# An antibody Fv against a Mesorhizobium DUF3310 protein

The target, a DUF3310 domain-containing protein from an unclassified Mesorhizobium (possibly one domain of it): MTSKQESKWTAFAAKVAAHIRDYVIPQYGDEGEEPAQEYDARDCVEQSKRYLARFGKSQRPGEEHRDLLKAAHWIQKAFDRLPEKRNG

The starting antibody Fv: VH: EVQLVESGGGVVQPGGSLRLSCVASGFTFSNSSMNWVRQAPGKGLEWVAFVKHGTNKKYYAESVRGRFTISRDDSKNTVFLQMDSLRPEDTAIYYCAKEPEFEPETGPMLYLDHWGQGTLVTVSS VL: QSALTQPASVSGSPGQSITISCTGTTSDLGEENDVSWYQQHPGKAPKAIIFDDEMRPSGISNRFSGSKFGNTASLTISGLQAEDEADYYCAAHLPNFRWLFGGGTKVTVL

Folding the sequences together gives this model.
Amino acid sequence: MTSKQESKWTAFAAKVAAHIRDYVIPQYGDEGEEPAQEYDARDCVEQSKRYLARFGKSQRPGEEHRDLLKAAHWIQKAFDRLPEKRNG
Amino acid sequence: EVQLVESGGGVVQPGGSLRLSCVASGFTFSNSSMNWVRQAPGKGLEWVAFVKHGTNKKYYAESVRGRFTISRDDSKNTVFLQMDSLRPEDTAIYYCAKEPEFEPETGPMLYLDHWGQGTLVTVSS
Amino acid sequence: QSALTQPASVSGSPGQSITISCTGTTSDLGEENDVSWYQQHPGKAPKAIIFDDEMRPSGISNRFSGSKFGNTASLTISGLQAEDEADYYCAAHLPNFRWLFGGGTKVTVL
């Protein structure tokens, strides 16, 4: 049985996935194809911060939602680029 | 007051080399990513090279990759462009341009907020 | 390296508004790219007037405004003045810290 908090996260993750499908893939290609794969985790964190700092400043309708989706995608990229933990 | 002062331009034959310098003042140089942007006579702007703040990550326009090397010396507030195997199409005014100082809380701002007055490079036989 | 597409020239009378377009491919100017605009008077270095598609650096007049829709960015100059006569360049920030400039637009004040 999935908690309400897990269900809300799953719904948000679906919106991030839709943003990737509808905008990121058409623009840059998929994982391994996109130019930003050369970014390290720090670069990705910096990009996420940039979108968060823009939140609420745009005159373009819907930009607050897009900034949050973009920031979330960069956070996921940063997470995947962290060095593996050592077992020990 | 932010200042960027380029030097090292001149006249050189095809195949020759030049080293450009850009001395910075009025801001924390080590916190700013630096770029070279060139402009051929009567033409538009063309980005040439980038070096990141805090690290030594470097990127180049395809037209100069393998021939030009950007570098920085944070102790001297200076960014350099070593230009080798120069071609007539490299003739341009070369501008040094900075990105805003990196702010950890807000992340990078992605534009060229200050430019030098440029140094002329002429490649002709 | 390709350039973003700008009209070669735009003209207007003092007090009018003019708009300069900047068009690119989806890869160069899609949703994930940010656009900045630069003003260059003859014999002078460029000066930033817009960043993040629509934001003005400190000290830039609110007569300058930017927008982006689809693969087209626009710079609008309202209340056109003689000192606005200059060349204007759009630039897209590309992945891996790269930049792509437009070909430039000469603005003439009649």

The largely helical site included an acidic patch (Asp40, Asp43, Glu46), a basic stretch (Arg50, Arg54, Arg66, Lys70) and a surface around Tyr28 and Pro35. Binder residues are marked HC (heavy chain) or LC (light chain) and numbered sequentially along each chain; unmarked residues are the target's.

All structures and effects came from comparing computed models, not from measurement. Each mutant was judged against the template, the best design so far, and its mutations were kept only where stated.

## Serine in place of HC Leu110

HC Leu110, in CDR-H3, packed against Arg50. Once serine was in the sequence, predicted affinity was about the same. Serine hydrogen-bonded to Arg50, so a polar contact apparently substituted for a nonpolar one.

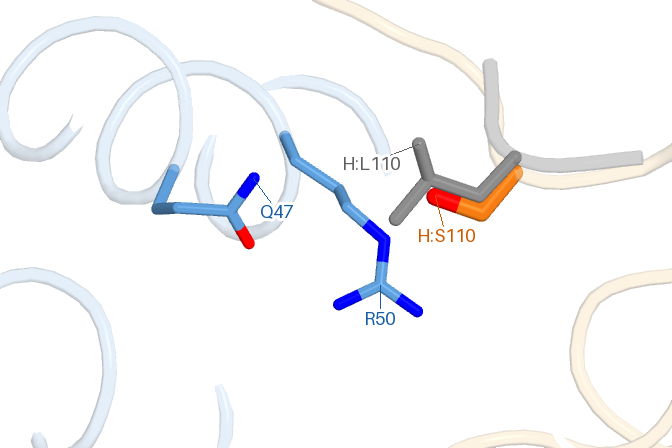
Serine (orange) in place of HC Leu110 (gray), with target Gln47 and Arg50 (blue). Dashes in these pictures mark polar contacts in a single prediction; the text follows the consensus of the predictions, so the two can differ.

## Serine in place of HC Thr55

HC Thr55, in CDR-H2, had no stable contact with the target. Serine made for an essentially unchanged binder in the model. It found no partner either, so the missing methyl group probably mattered little.

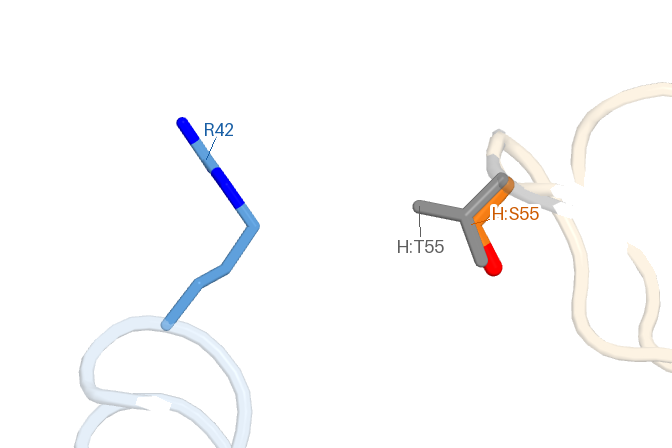
Serine in place of HC Thr55, with target Arg42.

## Glycine, asparagine and valine in place of HC Lys52, HC Tyr59 and LC Asp34

HC Lys52 formed salt bridges with Asp43 and Glu46, HC Tyr59 grazed Glu38, and LC Asp34 paired with Arg50 and Arg54. Applied to the template, the three mutations strongly disfavored predicted binding. Glycine and asparagine made no lasting contact, and valine only brushed the arginines. Lost charge pairing was the likely cause, though no mutation was tested alone.

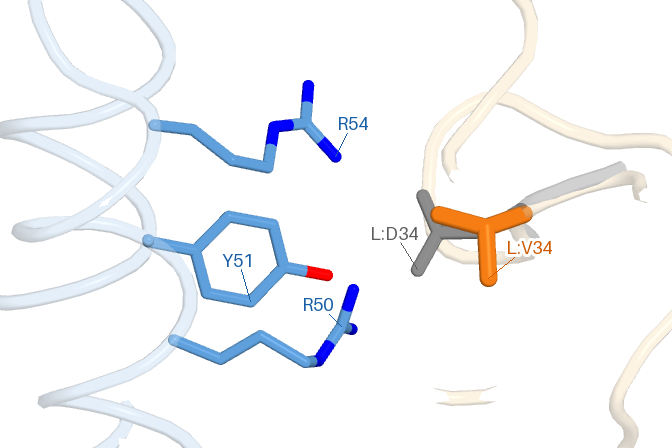
Valine in place of LC Asp34, with target Arg50, Tyr51 and Arg54.

## Arginine in place of HC His53

HC His53, in CDR-H2, scarcely reached Glu46. With arginine there, predicted affinity was higher. Longer and reliably charged, arginine formed a salt bridge with Glu46, which plausibly explained the gain. This mutant became the template.

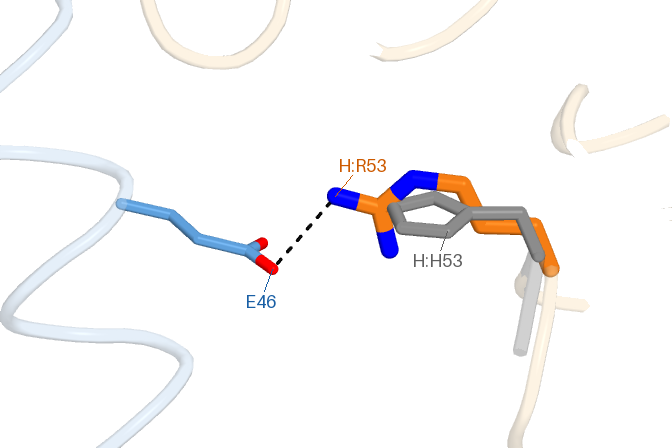
Arginine in place of HC His53, with target Glu46.

## Aspartate in place of LC Ser27

LC Ser27, in CDR-L1, hydrogen-bonded to the backbone of Gln27. Aspartate made for a much worse predicted binder. It only skimmed Gln27 and Tyr28, perhaps because a carboxylate cannot donate a hydrogen bond as a hydroxyl can.

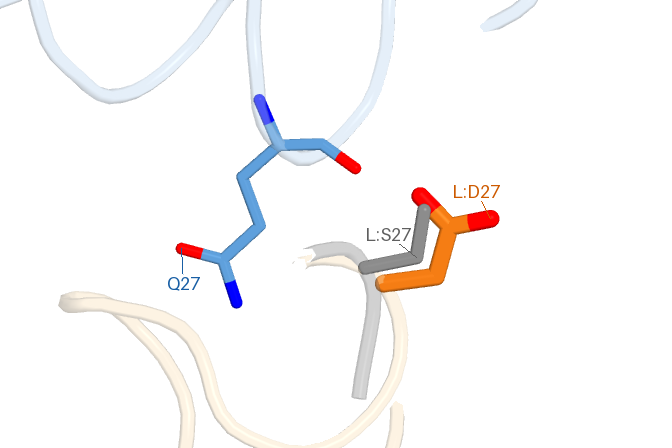
Aspartate in place of LC Ser27, with target Gln27.

## Leucine in place of LC Pro95

LC Pro95, in CDR-L3, rested on Tyr28. Applied to the template, leucine favored binding in the model. It packed on Tyr28 and Pro35, and its backbone hydrogen-bonded to that of Ala36.

CDR-L1 also rearranged: LC Thr26 and LC Ser27 released Gln27, while LC Glu31 and LC Glu32 gained backbone hydrogen bonds to Tyr28, and LC Glu32 bonded to Tyr51. Leucine seemed to seat both loops better, and this mutant became the template.

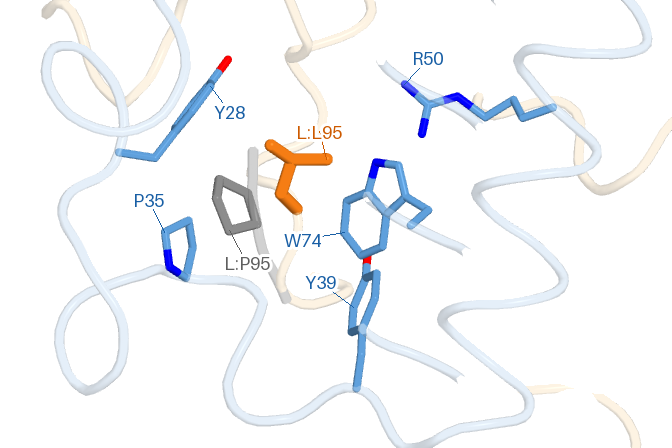
Leucine in place of LC Pro95, with target Tyr28, Pro35, Tyr39, Arg50 and Trp74.

## Aspartate in place of LC Glu31

LC Glu31 made backbone hydrogen bonds to Gln27 and Tyr28 and a salt bridge with Lys70. Once aspartate was in the sequence, computed affinity hardly moved. These bonds all survived, suggesting that side-chain length mattered little.

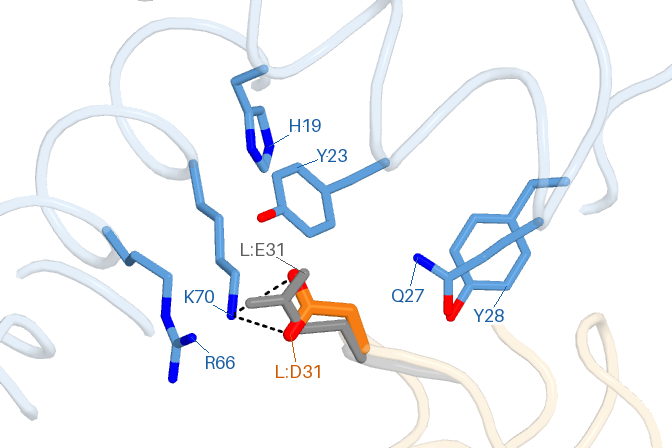
Aspartate in place of LC Glu31, with target Gln27, Tyr28, Arg66 and Lys70.

## Isoleucine in place of LC Leu95

LC Leu95 lay against Tyr28 and Pro35 and bonded to the Ala36 backbone. Isoleucine made for a far poorer predicted binder. It packed widely, even reaching Trp74, but the Ala36 bond disappeared, as did the new CDR-L1 bonds to Tyr28 and Tyr51. Branching next to the backbone may have displaced the loops.

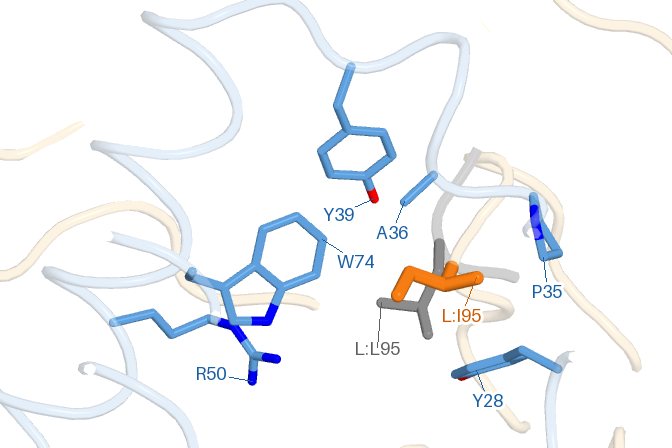
Isoleucine in place of LC Leu95, with target Tyr28, Pro35, Ala36 and Trp74.

## Tryptophan in place of LC Glu32

LC Glu32 packed among Tyr28, Tyr51 and Lys70 and hydrogen-bonded to Tyr51 and Trp74. Applied to the template, tryptophan sharply disfavored modelled binding. Its ring touched Val24, His73 and Trp74 and bonded to His19, but the hydrogen bonds to Tyr51 and Trp74 were gone. Extra bulk apparently could not replace a well-placed acceptor.

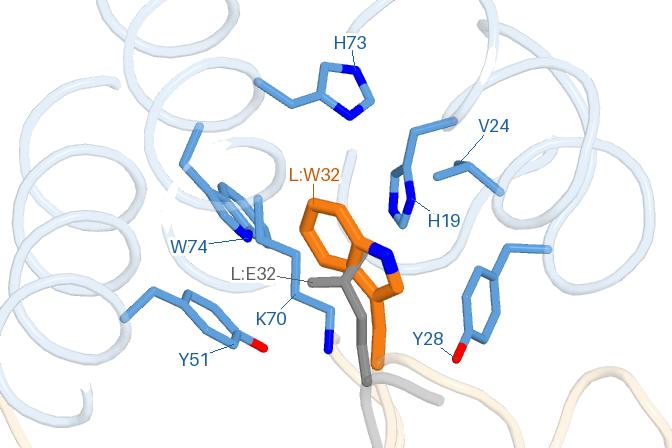
Tryptophan in place of LC Glu32, with target His19, Tyr28, Tyr51, His73 and Trp74.

## Aspartate in place of LC Glu54

LC Glu54, in CDR-L2, hydrogen-bonded to Ser58 and paired with Arg60. With aspartate there, predicted affinity was much lower. The shorter acid merely grazed Gln59, probably lacking the reach for either partner. CDR-L1 also lost bonds to Tyr28 and Tyr51, hinting at a wider shift.

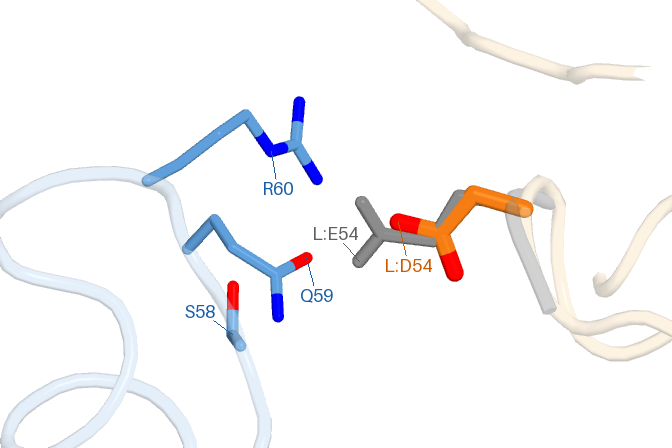
Aspartate in place of LC Glu54, with target Ser58, Gln59 and Arg60.

## Phenylalanine, isoleucine and tyrosine in place of HC Tyr59, LC Leu95 and LC Phe97

HC Tyr59 packed on Glu38, LC Leu95 on Tyr28 and Pro35, and LC Phe97 on Tyr39 and Asp43. Together the mutations made for a worse predicted binder. Phenylalanine stayed on Glu38 and tyrosine hydrogen-bonded to Asp43, but isoleucine again lacked the Ala36 bond. Given its earlier result, isoleucine was the likeliest cause; the aromatic exchanges were not isolated.

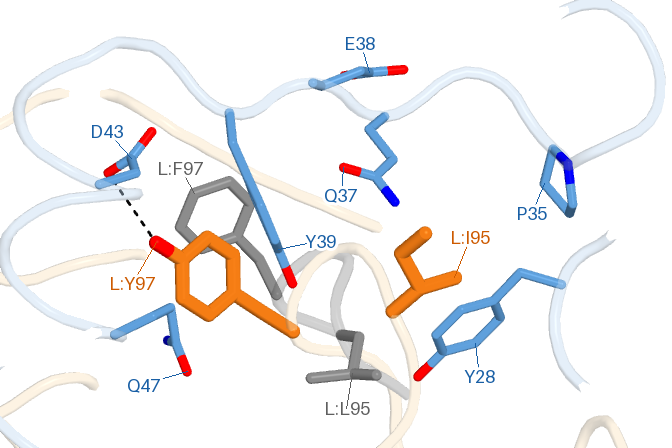
Isoleucine and tyrosine in place of LC Leu95 and LC Phe97, with target Tyr28, Gln37, Tyr39 and Asp43.

## Asparagine in place of LC Phe97

LC Phe97, in CDR-L3, lay against Tyr39 and Asp43. Applied to the template, asparagine heavily disfavored computed binding. It hardly met Tyr39, and HC Tyr59 left Glu38. A small amide presumably could not cover the surface that the ring had.

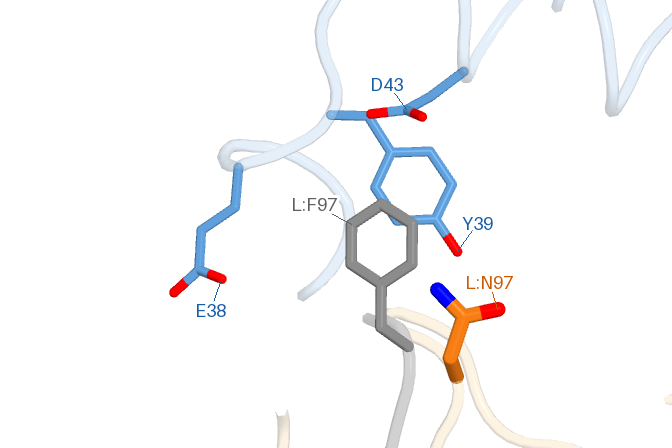
Asparagine in place of LC Phe97, with target Glu38, Tyr39 and Asp43.

## Arginine, glutamate and methionine in place of HC Tyr59, LC Asp53 and LC Asn96

HC Tyr59 packed on Glu38, LC Asp53 paired with Arg60, and LC Asn96 touched Pro35. Once all three mutations were in the sequence, predicted affinity was far lower. Arginine paired with Glu38, glutamate switched to Arg54, and methionine spread over Pro35, Ala36, Glu38 and Tyr39. These contacts did not explain the decline, although CDR-L1 again lost backbone bonds to Tyr28.

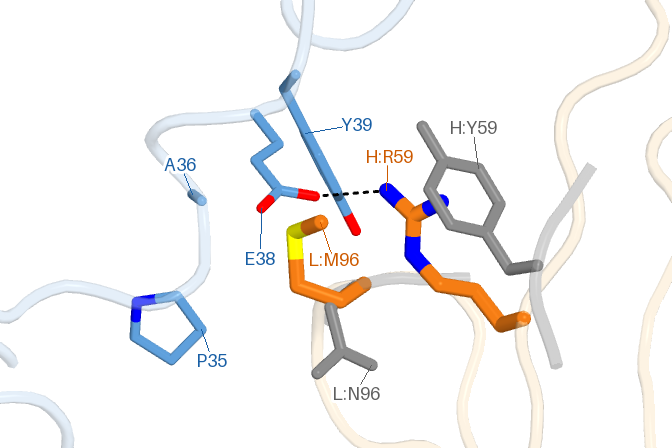
Methionine and arginine in place of LC Asn96 and HC Tyr59, with target Pro35, Ala36, Glu38 and Tyr39.

## Valine in place of LC Leu95

LC Leu95 engaged Tyr28, Pro35 and Ala36. Valine made for a weaker binder in the model. It packed only on Trp74, and CDR-L1 gave up bonds to Tyr28 and Tyr51. Like isoleucine, valine branches beside the backbone, a shape that seemed ill suited here.

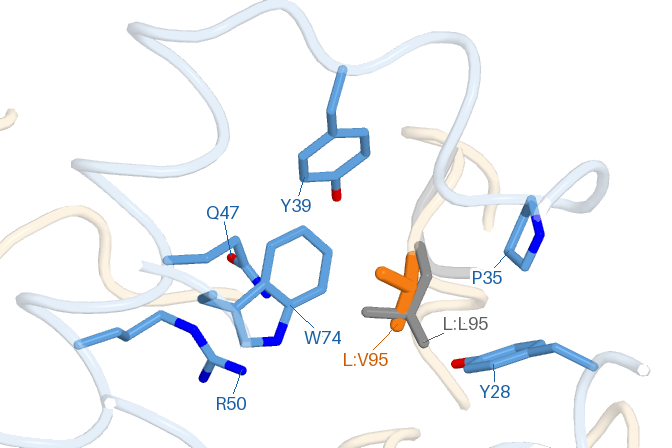
Valine in place of LC Leu95, with target Tyr28, Pro35 and Trp74.

## Tyrosine, aspartate and glutamine in place of HC Phe102, LC Glu31 and LC Asp52

HC Phe102 packed on Glu46, LC Glu31 paired with Lys70, and LC Asp52 paired with Arg54. Applied to the template, the combination favored predicted binding, and all three mutations were carried forward.

Tyrosine stayed on Glu46 and hydrogen-bonded to Lys49, which lost its bond to the HC Pro104 backbone. Aspartate paired with both Arg66 and Lys70, while glutamine packed on Arg54. Aspartate alone had been neutral, so the gain may have come from the other mutations or from their combination.

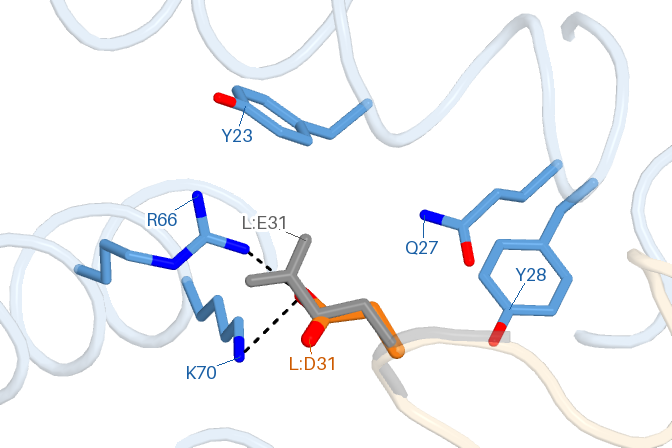
Aspartate in place of LC Glu31, with target Gln27, Tyr28, Arg66 and Lys70.

## Proline in place of LC Leu95

LC Leu95 still held Tyr28, Pro35 and the Ala36 backbone. With proline restored, predicted affinity was much lower. Packing on Tyr28 and Pro35 remained, but the Ala36 bond vanished, along with backbone bonds from LC Asp31 and LC Glu32 to Tyr28. Nonpolar contact alone was apparently insufficient.

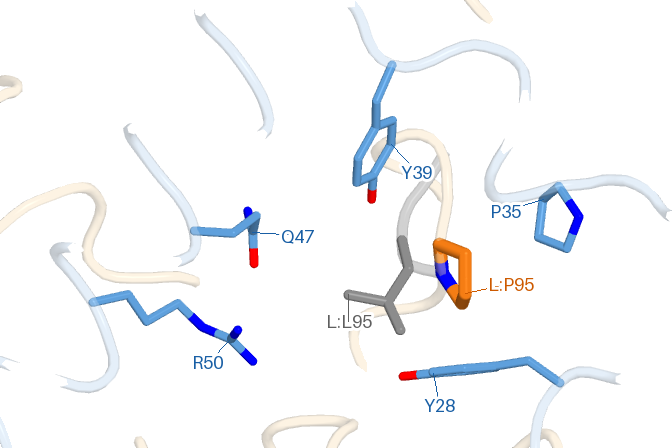
Proline in place of LC Leu95, with target Tyr28, Pro35 and Tyr39.

## Lysine in place of LC Glu32

LC Glu32 hydrogen-bonded to Tyr51 and Trp74 and, through backbone contacts, to Tyr28 and Arg50. Lysine made for a worse predicted binder. It retained only the Tyr28 contacts. Like tryptophan, its side chain cannot accept hydrogen bonds, which probably cost it Tyr51 and Trp74.

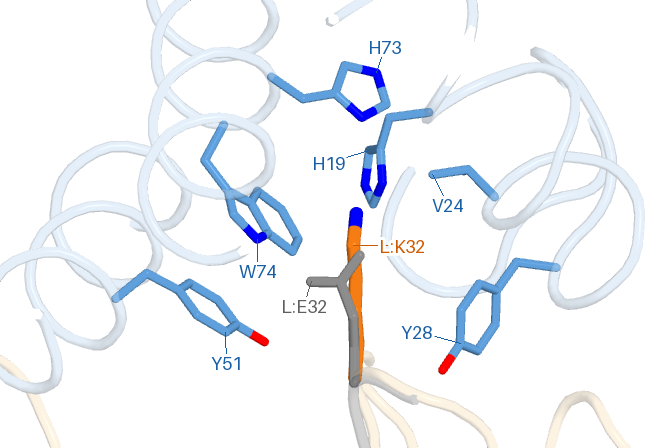
Lysine in place of LC Glu32, with target Tyr28, Tyr51 and Trp74.

## The final design

The best design carried HC Arg53, HC Tyr102, LC Asp31, LC Gln52 and LC Leu95. It was predicted to bind far better than the starting Fv, with a confidently modelled interface.

Its sequence: VH: EVQLVESGGGVVQPGGSLRLSCVASGFTFSNSSMNWVRQAPGKGLEWVAFVKRGTNKKYYAESVRGRFTISRDDSKNTVFLQMDSLRPEDTAIYYCAKEPEYEPETGPMLYLDHWGQGTLVTVSS VL: QSALTQPASVSGSPGQSITISCTGTTSDLGDENDVSWYQQHPGKAPKAIIFQDEMRPSGISNRFSGSKFGNTASLTISGLQAEDEADYYCAAHLLNFRWLFGGGTKVTVL

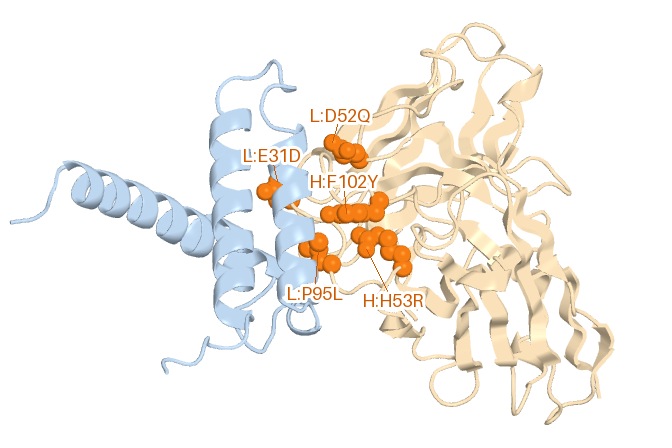
The final complex, with the target pale blue, the binder pale orange and the mutated side chains as orange spheres.

## What the target wants from a binder

The predictions favored complementary charge at both charged patches. HC Lys52, HC Arg53 and HC Lys57 met the acids Asp40, Asp43 and Glu46, while LC Asp31 and LC Asp34 met the basic stretch. Of these, only the arginine's benefit was isolated. Either acid served at LC position 31, whereas LC position 54 preferred the longer glutamate.

Around Tyr28, shape and hydrogen bonding appeared to count for more than contact area. The models favored leucine at LC position 95, glutamate at LC position 32 facing Tyr51 and Trp74, and an aromatic ring at LC position 97 against Tyr39. HC positions 55 and 110 tolerated serine.

The predictions argued against proline, isoleucine or valine at LC position 95, tryptophan or lysine at LC position 32, aspartate at LC positions 27 and 54, and asparagine at LC position 97. Many of the poorer mutants loosened the hold of CDR-L1 on Tyr28, even from another loop, so the models favored designs that preserved it.